# Mutating an antibody against ClpS

ClpS is a bacterial adapter protein that delivers substrates to the ATP-dependent Clp protease. Our target comes from the Terrabacteria group, and the site on it combines two helical stretches with neighbouring loops.

Target sequence: MSTLTVTPVLGSGVETRNQTLKPWKVIVLNDDFNTFEHVARCLLKYIPNLTPDRAWELTNQIHNEGRAIVWVGSLEQAELYHEQLKREGLTLAPLENT

Starting antibody Fv: VH: QVQLQESGPGLVKPSETLSLTCTVSGFYDPILEIHWVRQAPGKGLEWLGVILTIEMKEYNTPFTSRLTISVDTSKNQFSLKLSSVTAADTAVYYCARVLDNALDHWGQGTLVTVSS VL: EIVLTQSPDFQSVTPKEKVTITCRASQSVRNYLHWYQQKPDQSPKLLIKHASTLESGIPSRFSGSGSGTDFTLTINSLEAEDAATYYCQQLLNNRSTFGQGTKLEIK

Modelled complex:
């Protein structure tokens, strides 16, 4: 038996084990409420291994492209980050497994 | 402590360009969003625009043709240029920082007078 | 553009009285509505953020309420140093507007 634990930097894939886990994506959407500062600080607070420059790049992507994948990994961690970001008032897409 | 300080000339001639600098000090904040606000003598506060350290910015609509806001990240300096000024641009100009969607720190303001 | 309309524009108030200032938004700003105090020749000072959260160091006689489009700043037992101009401000989607201001004077 193998267990694959993935702690990717943003945009990283997820990992493998006896069965390949399908990576779950946490996706933040642009909205009409939050400031750039609030979005970037929330990402830095909850998404592991995220640098300030990368948080800004994601914030810029959300603003200009309407969405960004901010985490990829296990369902349990994706659910946690999704709920944490939602509680801060960010707008999230439904979790995706692709 | 975060501190903001505006600087620039006190007097500008009509039709010229007003140029201001806001210097942010006290500690490094990589998530820095700065707003510019002005207040004509005896009048209310007027929002001019916003800029982030990655040069994402927005301007208040009446100023889009005359206003340029920029940042020099190596110096934590934010600049405002307003072209083709008239007496109506005489005001105290403020820079202010956002934290949790509120302007929690303001500079002391700098008065710019537009006069011949 | 979100327009904020304050009421009243001006009020002369006796010390120790309760003062109420309102701010109405032209469309919902949820709780992204903030209150500032400005004394003559000073920068604005944040009093209340997100409609009802008192900023650190601000006296407890100040309070805020409301959400959506209708907001209220209340000063319980007005003190002399509260003579100032008060502004509401919204900041949604990186764009901001201010109310026109309410000037309080002490009788």
């Amino acid at each position: 038996m193998s267990t694959l634990t993935v702690t990717p930097v943003l945009g990283s894939g997820v990992e493998t084990r006896n069965q390949t886990l399908k990576p779950w994506k946490v996706i933040v959407l642009n909205d009409d409420f939050n400031t750039f500062e609030h979005v970037a600080r929330c990402l830095l607070k909850y998404i592991p291994n995220l640098t300030p420059d990368r948080a800004w790049e994601l914030t810029n992507q959300i603003h200009n492209e309407g969405r960004a994948i901010v985490w990829v990994g296990s369902l349990e961690q994706a659910e946690l980050y999704h709920e944490q970001l939602k509680r801060e008032g960010l707008t999230l897409a439904p979790l995706e497994n692709t | 402590q975060v501190q903001l300080q505006e600087s620039g000339p006190g007097l500008v001639k009509p039709s010229e360009t007003l140029s201001l600098t806001c210097t942010v000090s006290g500690f490094y904040d990589p998530i820095l969003e700065i707003h510019w606000v002005r207040q004509a003598p005896g009048k209310g506060l007027e929002w001019l625009g916003v800029i982030l350290t990655i040069e994402m910015k927005e301007y208040n609509t009446p100023f889009t043709s005359r206003l340029t806001i920029s940042v020099d990240t190596s110096k934590n300096q934010f600049s405002l240029k307003l072209s083709s000024v008239t007496a109506a641009d005489t005001a105290v100009y403020y820079c202010a920082r956002v934290l949790d969607n509120a302007l929690d720190h303001w500079g002391q303001g700098t008065l710019v007078t537009v006069s011949s | 553009e979100i327009v904020l309309t304050q009421s009243p524009d001006f009020q002369s108030v006796t010390p120790k009285e309760k003062v109420t200032i309102t701010c109405r938004a032209s469309q919902s700003v949820r709780n992204y509505l903030h209150w500032y105090q400005q004394k003559p020749d000073q920068s604005p000072k944040l009093l209340i953020k997100h409609a009802s959260t008192l900023e650190s160091g601000i006296p407890s006689r100040f309070s805020g309420s409301g959400s959506g489009t209708d907001f209220t700043l209340t000063i319980n037992s007005l003190e002399a140093e509260d003579a100032a101009t008060y502004y509401c401000q919204q900041l949604l989607n990186n764009r901001s507007t201010f109310g026109q201001g309410t000037k309080l004077e002490i009788k």

HC and LC mark the antibody's heavy and light chains, each numbered sequentially rather than by an antibody scheme. All structures and binding outcomes here are computed, not measured. Each design mutates the best one so far, called the working design.

## Design 1: HC Leu32→Ile

Does HC Leu32→Ile favour or disfavour complex formation?

Prediction: Neither. This swap in CDR-H1 only moves a branch in a hydrophobic side chain. Neither antibody can be placed reliably on ClpS, so there are no contacts to compare, and the start remains the working design.

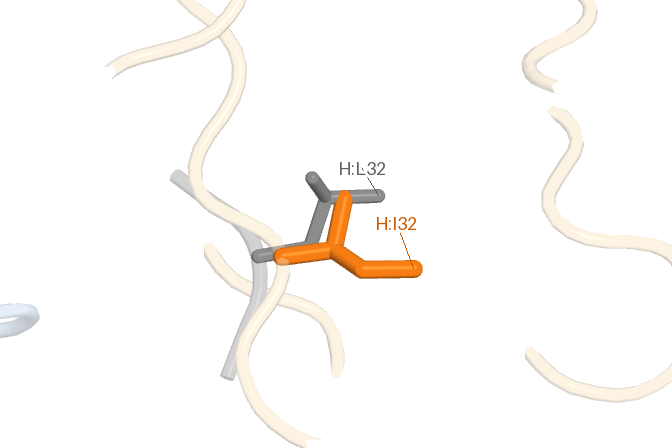
HC Leu32→Ile, with the old side chain gray and the new one orange; target residues, blue in other close-ups, are too distant to draw. Only one of the repeated predictions is pictured each time, with dashes for its possible hydrogen bonds; a bond that most other predictions lack is treated as absent in the text.

## Design 2: HC Leu99→Asn

What is the expected outcome of HC Leu99→Asn?

Prediction: Probably diminished binding. This CDR-H3 position becomes polar, but without a dependable complex before or after, the cause is unclear. Leucine stays.

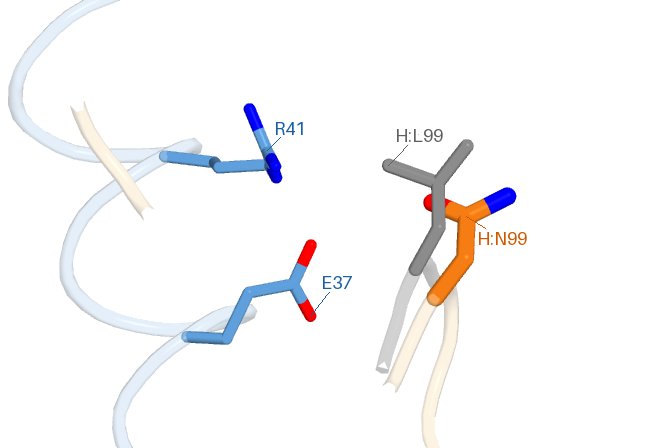
HC Leu99→Asn beside target Glu37 and Arg41.

## Design 3: HC Asn101→Arg/LC Leu92→Arg

Is the HC Asn101→Arg/LC Leu92→Arg variant a stronger binder?

Prediction: Yes, stronger. A credible complex now appears. In CDR-H3, HC Arg101 rests against target Thr35 and His38 and makes a backbone hydrogen bond to Glu37. In CDR-L3, LC Arg92 lies against target Asp32 and Phe33, hydrogen-bonding to the Asp32 backbone.

Long, positive side chains plausibly suit this partly acidic surface, though the result cannot divide the credit between them. Both carry forward.

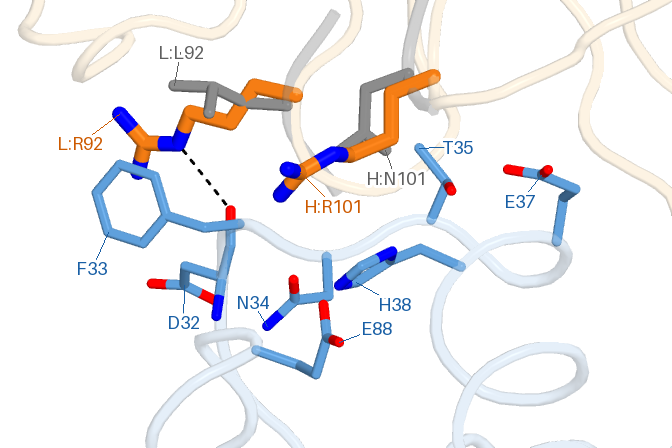
HC Asn101→Arg/LC Leu92→Arg with target Asp32, Phe33, Thr35, Glu37 and His38.

## Design 4: HC Leu99→Tyr

Is HC Leu99→Tyr likely to make the antibody stickier?

Prediction: Yes, likely stickier. Leucine only grazes target Glu37 and Arg41, whereas tyrosine packs against Arg41. Its broad ring probably offers arginine a better surface than leucine or asparagine can. The mutation is kept, although HC Arg97 now sits near that same positive charge.

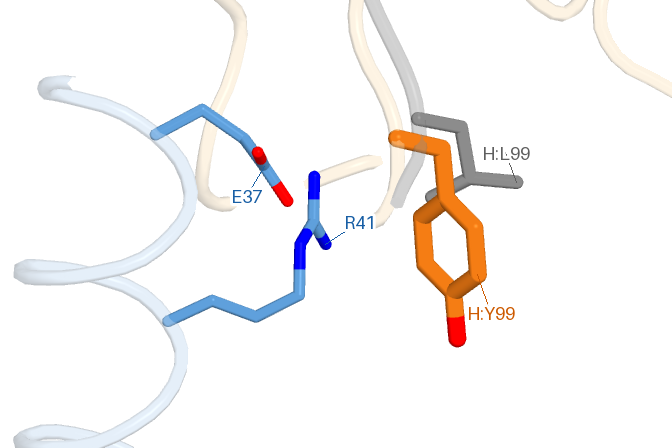
HC Leu99→Tyr beside target Glu37 and Arg41.

## Design 5: HC Glu33→Asp/LC Ser28→Thr

Does HC Glu33→Asp/LC Ser28→Thr bind worse than the working design?

Prediction: Yes, far worse. In CDR-H1, HC Glu33 touches target Glu37 and hydrogen-bonds to its backbone, while the shorter aspartate hardly reaches it. LC Thr28 in CDR-L1 gains packing against target Phe33, but HC Thr53 loses a hydrogen bond to target Trp56, and LC Arg92 its salt bridge to target Asp32. Lost reach is a plausible cause, though neither mutation is tested alone. Both are dropped.

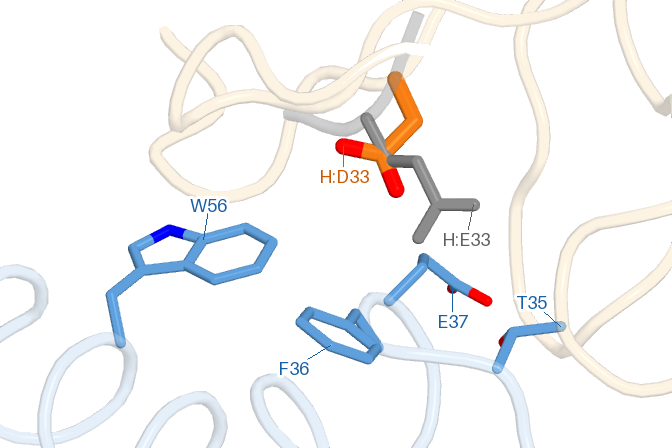
HC Glu33→Asp with target Thr35, Phe36, Glu37 and Trp56.

## Design 6: LC Arg92→Trp

Is complex formation favoured or disfavoured by LC Arg92→Trp?

Prediction: Strongly disfavoured. Arginine packs against target Asp32 and Phe33 and pairs with the aspartate's charge. A bulky, neutral ring cannot make that salt bridge, which may be why the antibody no longer has a reliable placement. Arginine stays.

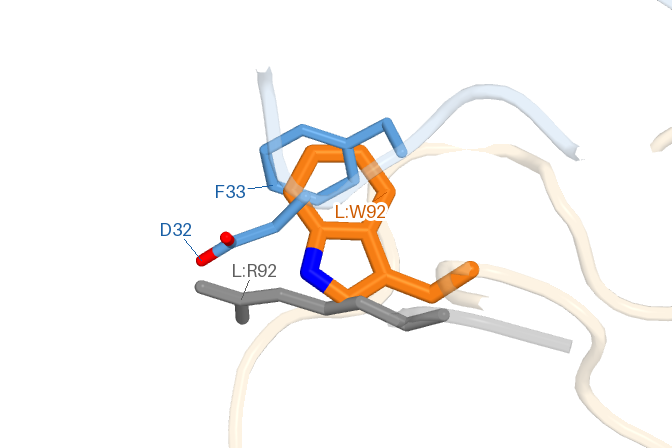
LC Arg92→Trp overlaid on the working design's pose, near target Asp32 and Phe33.

## Design 7: HC Glu58→Arg/HC Arg101→Ile

What should we expect from HC Glu58→Arg/HC Arg101→Ile?

Prediction: Probably unchanged binding. In CDR-H2, HC Arg58 keeps contact with target Phe36 and adds a hydrogen bond to His63. HC Ile101 still meets target Glu37 and His38 but gives up bonds to Asn34 and Glu88. Elsewhere, new hydrogen bonds appear while the LC Arg92 salt bridge disappears. Gains and losses may cancel, and neither mutation is kept.

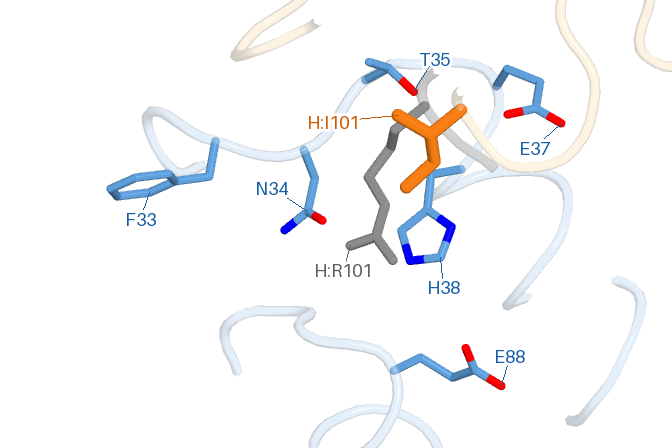
HC Arg101→Ile with target Asn34, Thr35, Glu37, His38 and Glu88.

## Design 8: HC Leu52→Asn

Does HC Leu52→Asn make a stronger binder?

Prediction: Yes, stronger. This CDR-H2 leucine touches target Phe36 and Trp56, while asparagine touches only Trp56. The benefit may be indirect: a few contacts go elsewhere, but HC Arg101 and LC Arg92 gain hydrogen bonds to the target backbone at Phe33 and Asn34, respectively. Asparagine carries forward.

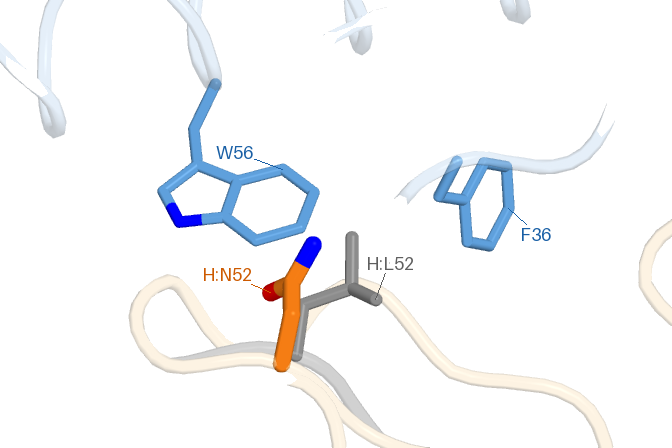
HC Leu52→Asn beside target Phe36 and Trp56.

## Design 9: HC Ile54→Ser

Is the antibody likely to be stickier with HC Ile54→Ser?

Prediction: Yes, likely stickier. Both residues contact target Trp56, but the smaller serine may let CDR-H2 settle better. HC Met56 now reaches that tryptophan too, HC Glu58 hydrogen-bonds to target His63, and HC Arg97 no longer crowds target Arg41 with a like charge. Serine joins the working design.

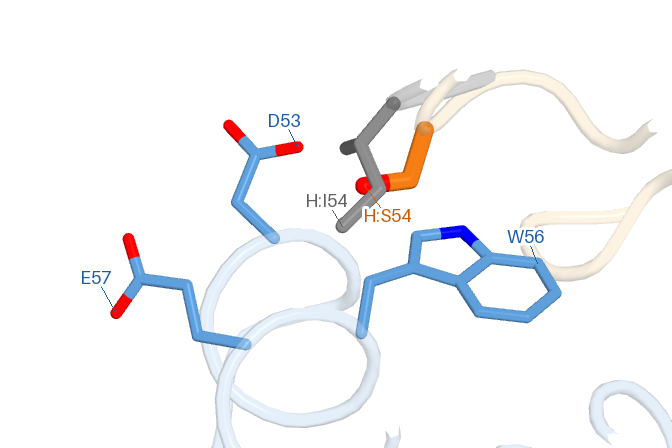
HC Ile54→Ser with target Asp53, Trp56 and Glu57.

## Design 10: LC Arg92→His

Is LC Arg92→His worse at binding than the working design?

Prediction: Yes, worse. Histidine preserves the hydrogen bond to target Asp32 and the contact with Phe33, but loses the Asp32 packing and the backbone bond to Asn34. Shorter and mostly neutral, it seems a poorer fit for this loop and is dropped.

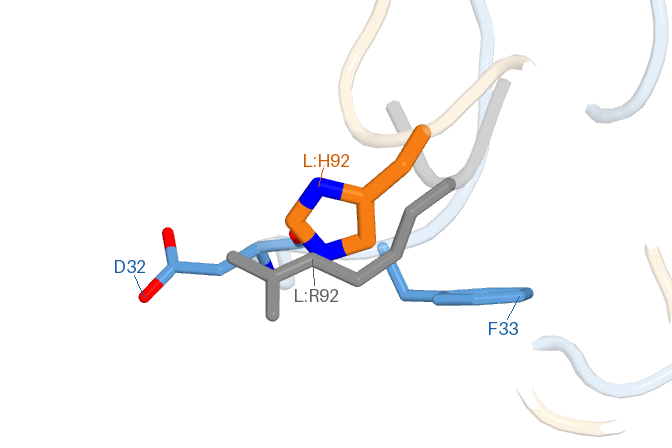
LC Arg92→His beside target Asp32 and Phe33.

## Design 11: HC Ile31→Met/LC Asn93→Asp

Does HC Ile31→Met/LC Asn93→Asp favour or disfavour the complex?

Prediction: It strongly disfavours it. In CDR-H1, HC Ile31 nestles among target Glu37, Ala40, Arg41, Leu44 and Trp56. Methionine trades Glu37 for Pro52 and Ala55. LC position 93 in CDR-L3 only brushes ClpS either way, although aspartate brings negative charge near target Asp32. HC Arg97 also approaches target Arg41 again. These contacts do not clearly explain so large a loss, and both mutations are discarded.

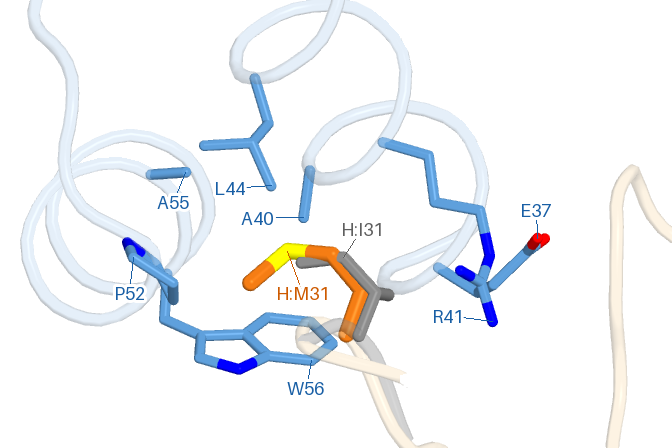
HC Ile31→Met among target Glu37, Ala40, Arg41, Leu44, Pro52, Ala55 and Trp56.

## Design 12: LC Arg30→Trp

How is LC Arg30→Trp expected to affect binding?

Prediction: Binding is probably much diminished. This CDR-L1 arginine lies against target Phe33, and with tryptophan no trustworthy complex emerges. The rigid ring may not fit where a flexible chain does. Arginine stays.

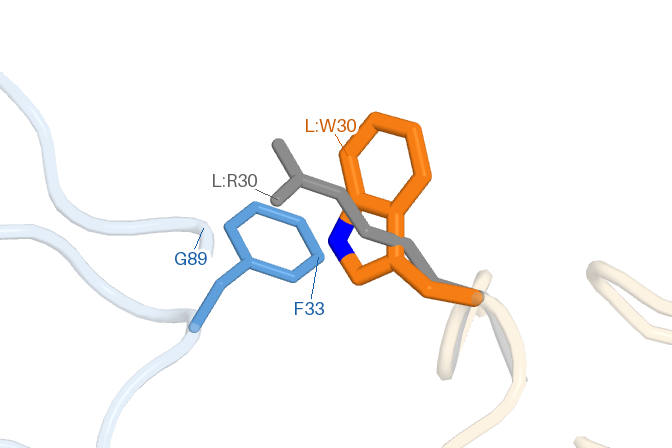
LC Arg30→Trp overlaid on the working design's pose, near target Phe33 and Gly89.

## Design 13: HC Arg101→Gln

Is the HC Arg101→Gln variant a stronger binder?

Prediction: No, weaker. Glutamine keeps target His38 and picks up Thr35 and Glu37, but lacks arginine's hydrogen bonds to Phe33 and Asn34. Those bonds may matter, with other gains perhaps covering for isoleucine in Design 7. The working design is unchanged.

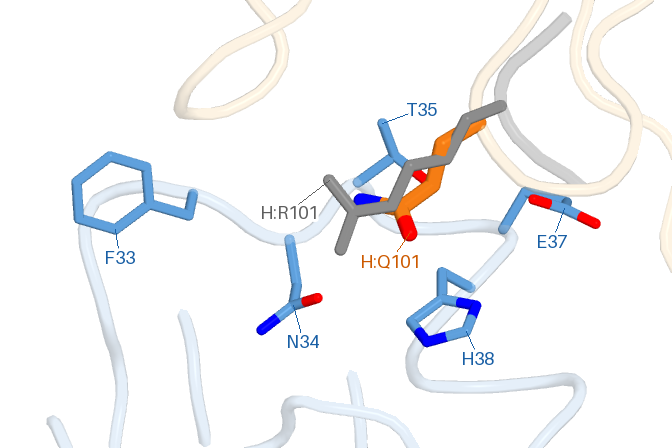
HC Arg101→Gln with target Phe33, Asn34, Thr35, Glu37 and His38.

## Design 14: HC Glu33→Met

Is HC Glu33→Met likely to make the antibody stickier?

Prediction: No, likely far less sticky. Methionine touches target Phe36, Glu37 and Trp56 but cannot replace glutamate's hydrogen bond to the Glu37 backbone. Aspartate also loses that bond in Design 5, suggesting that both length and a polar tip matter. Glutamate stays.

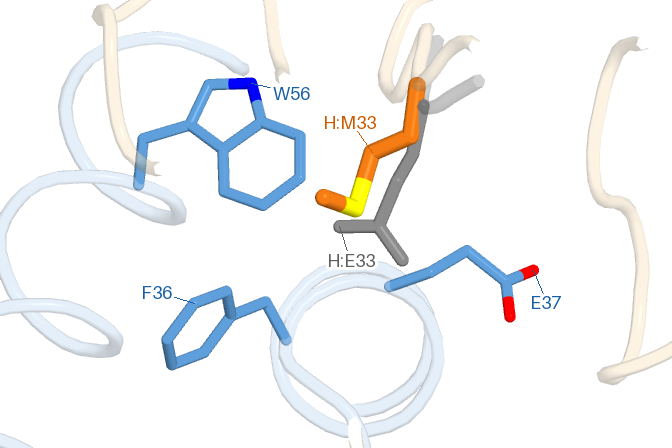
HC Glu33→Met with target Phe36, Glu37 and Trp56.

## Design 15: HC Ile31→Trp/HC Lys57→Phe

Does HC Ile31→Trp/HC Lys57→Phe bind worse than the working design?

Prediction: Yes, far worse. HC Trp31 loses isoleucine's contacts with target Glu37 and Ala40 and its backbone bond to Arg41. The salt bridge from HC Asp29 to target Arg41 also breaks. HC position 57 in CDR-H2 only skims target Phe36 either way, so tryptophan's bulk is the likelier, though unproven, cause. Neither mutation is kept.

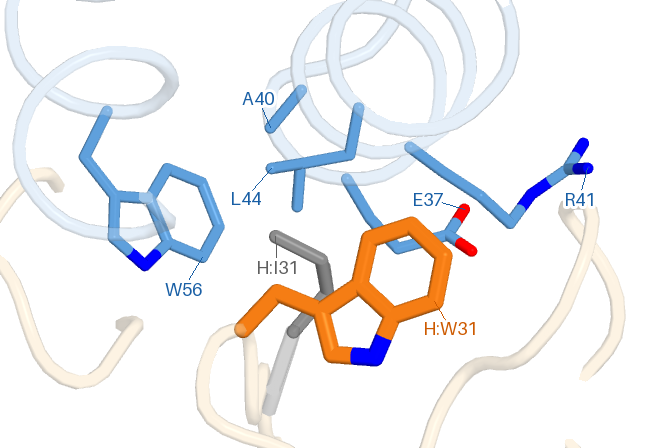
HC Ile31→Trp among target Glu37, Ala40, Arg41, Leu44 and Trp56.

## Design 16: HC Asp100→Glu

Is complex formation favoured or disfavoured by HC Asp100→Glu?

Prediction: Neither; it is about the same. Both CDR-H3 residues make a backbone hydrogen bond to target Glu37, which probably explains why length matters little. HC Glu58 loses its bond to target His63 without evident cost. Aspartate stays.

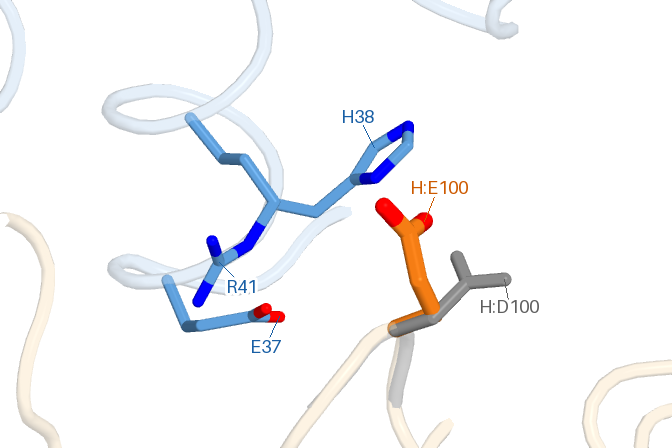
HC Asp100→Glu beside target Glu37, His38 and Arg41.

## Design 17: HC Asn52→Leu

What is the expected outcome of HC Asn52→Leu?

Prediction: Probably diminished binding. Leucine regains target Phe36 alongside Trp56, but HC Met56 loses target Trp56 and Thr59, and HC Pro30 loses target Leu44. As in Design 8, asparagine seems to help other residues fit, and it stays.

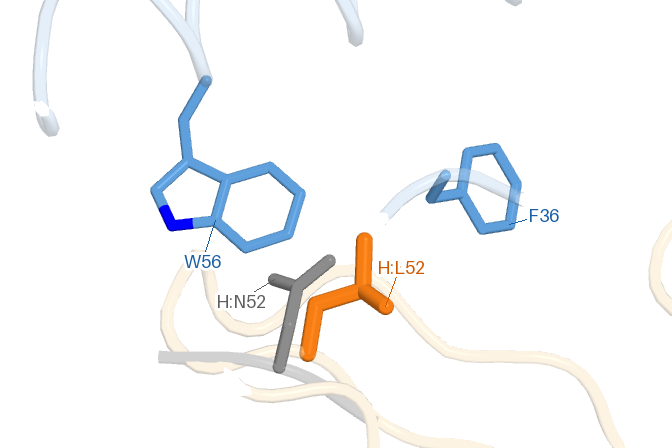
HC Asn52→Leu beside target Phe36 and Trp56.

## The resulting antibody

Design 9 is the overall best, with a confidently modelled interface and far better predicted binding than the start. It carries HC Leu52→Asn/Ile54→Ser/Leu99→Tyr/Asn101→Arg and LC Leu92→Arg.

Final sequence: VH: QVQLQESGPGLVKPSETLSLTCTVSGFYDPILEIHWVRQAPGKGLEWLGVINTSEMKEYNTPFTSRLTISVDTSKNQFSLKLSSVTAADTAVYYCARVYDRALDHWGQGTLVTVSS VL: EIVLTQSPDFQSVTPKEKVTITCRASQSVRNYLHWYQQKPDQSPKLLIKHASTLESGIPSRFSGSGSGTDFTLTINSLEAEDAATYYCQQLRNNRSTFGQGTKLEIK

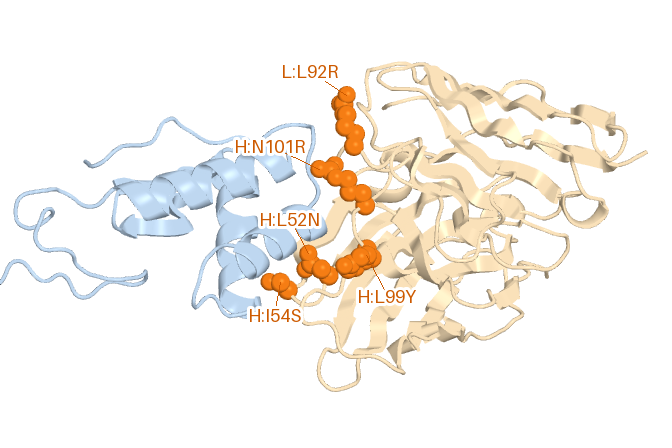
The final complex, with ClpS pale blue, the antibody pale orange and side chains that differ from the start as orange spheres.

## What ClpS wants from a binder

Along the target helices, the predictions favour a compact hydrophobic residue at HC Ile31, a glutamate at HC position 33 to reach the target Glu37 backbone, and an aromatic ring at HC Tyr99 against target Arg41, which also pairs with HC Asp29. Near target Trp56, they prefer small, polar HC Asn52 and Ser54, with HC Met56 supplying packing.

Around the target loop from Asp32 to Thr35, they favour long, flexible arginines at LC positions 30 and 92 and HC position 101, although isoleucine at the last is tolerated alongside HC Arg58.

They argue against tryptophan at either LC site, shortening HC Glu33 or removing its polar tip, and, less certainly, replacing HC Ile31. Extra hydrophobic contact alone is a poor guide: at HC positions 33 and 52, it comes with weaker predicted binding.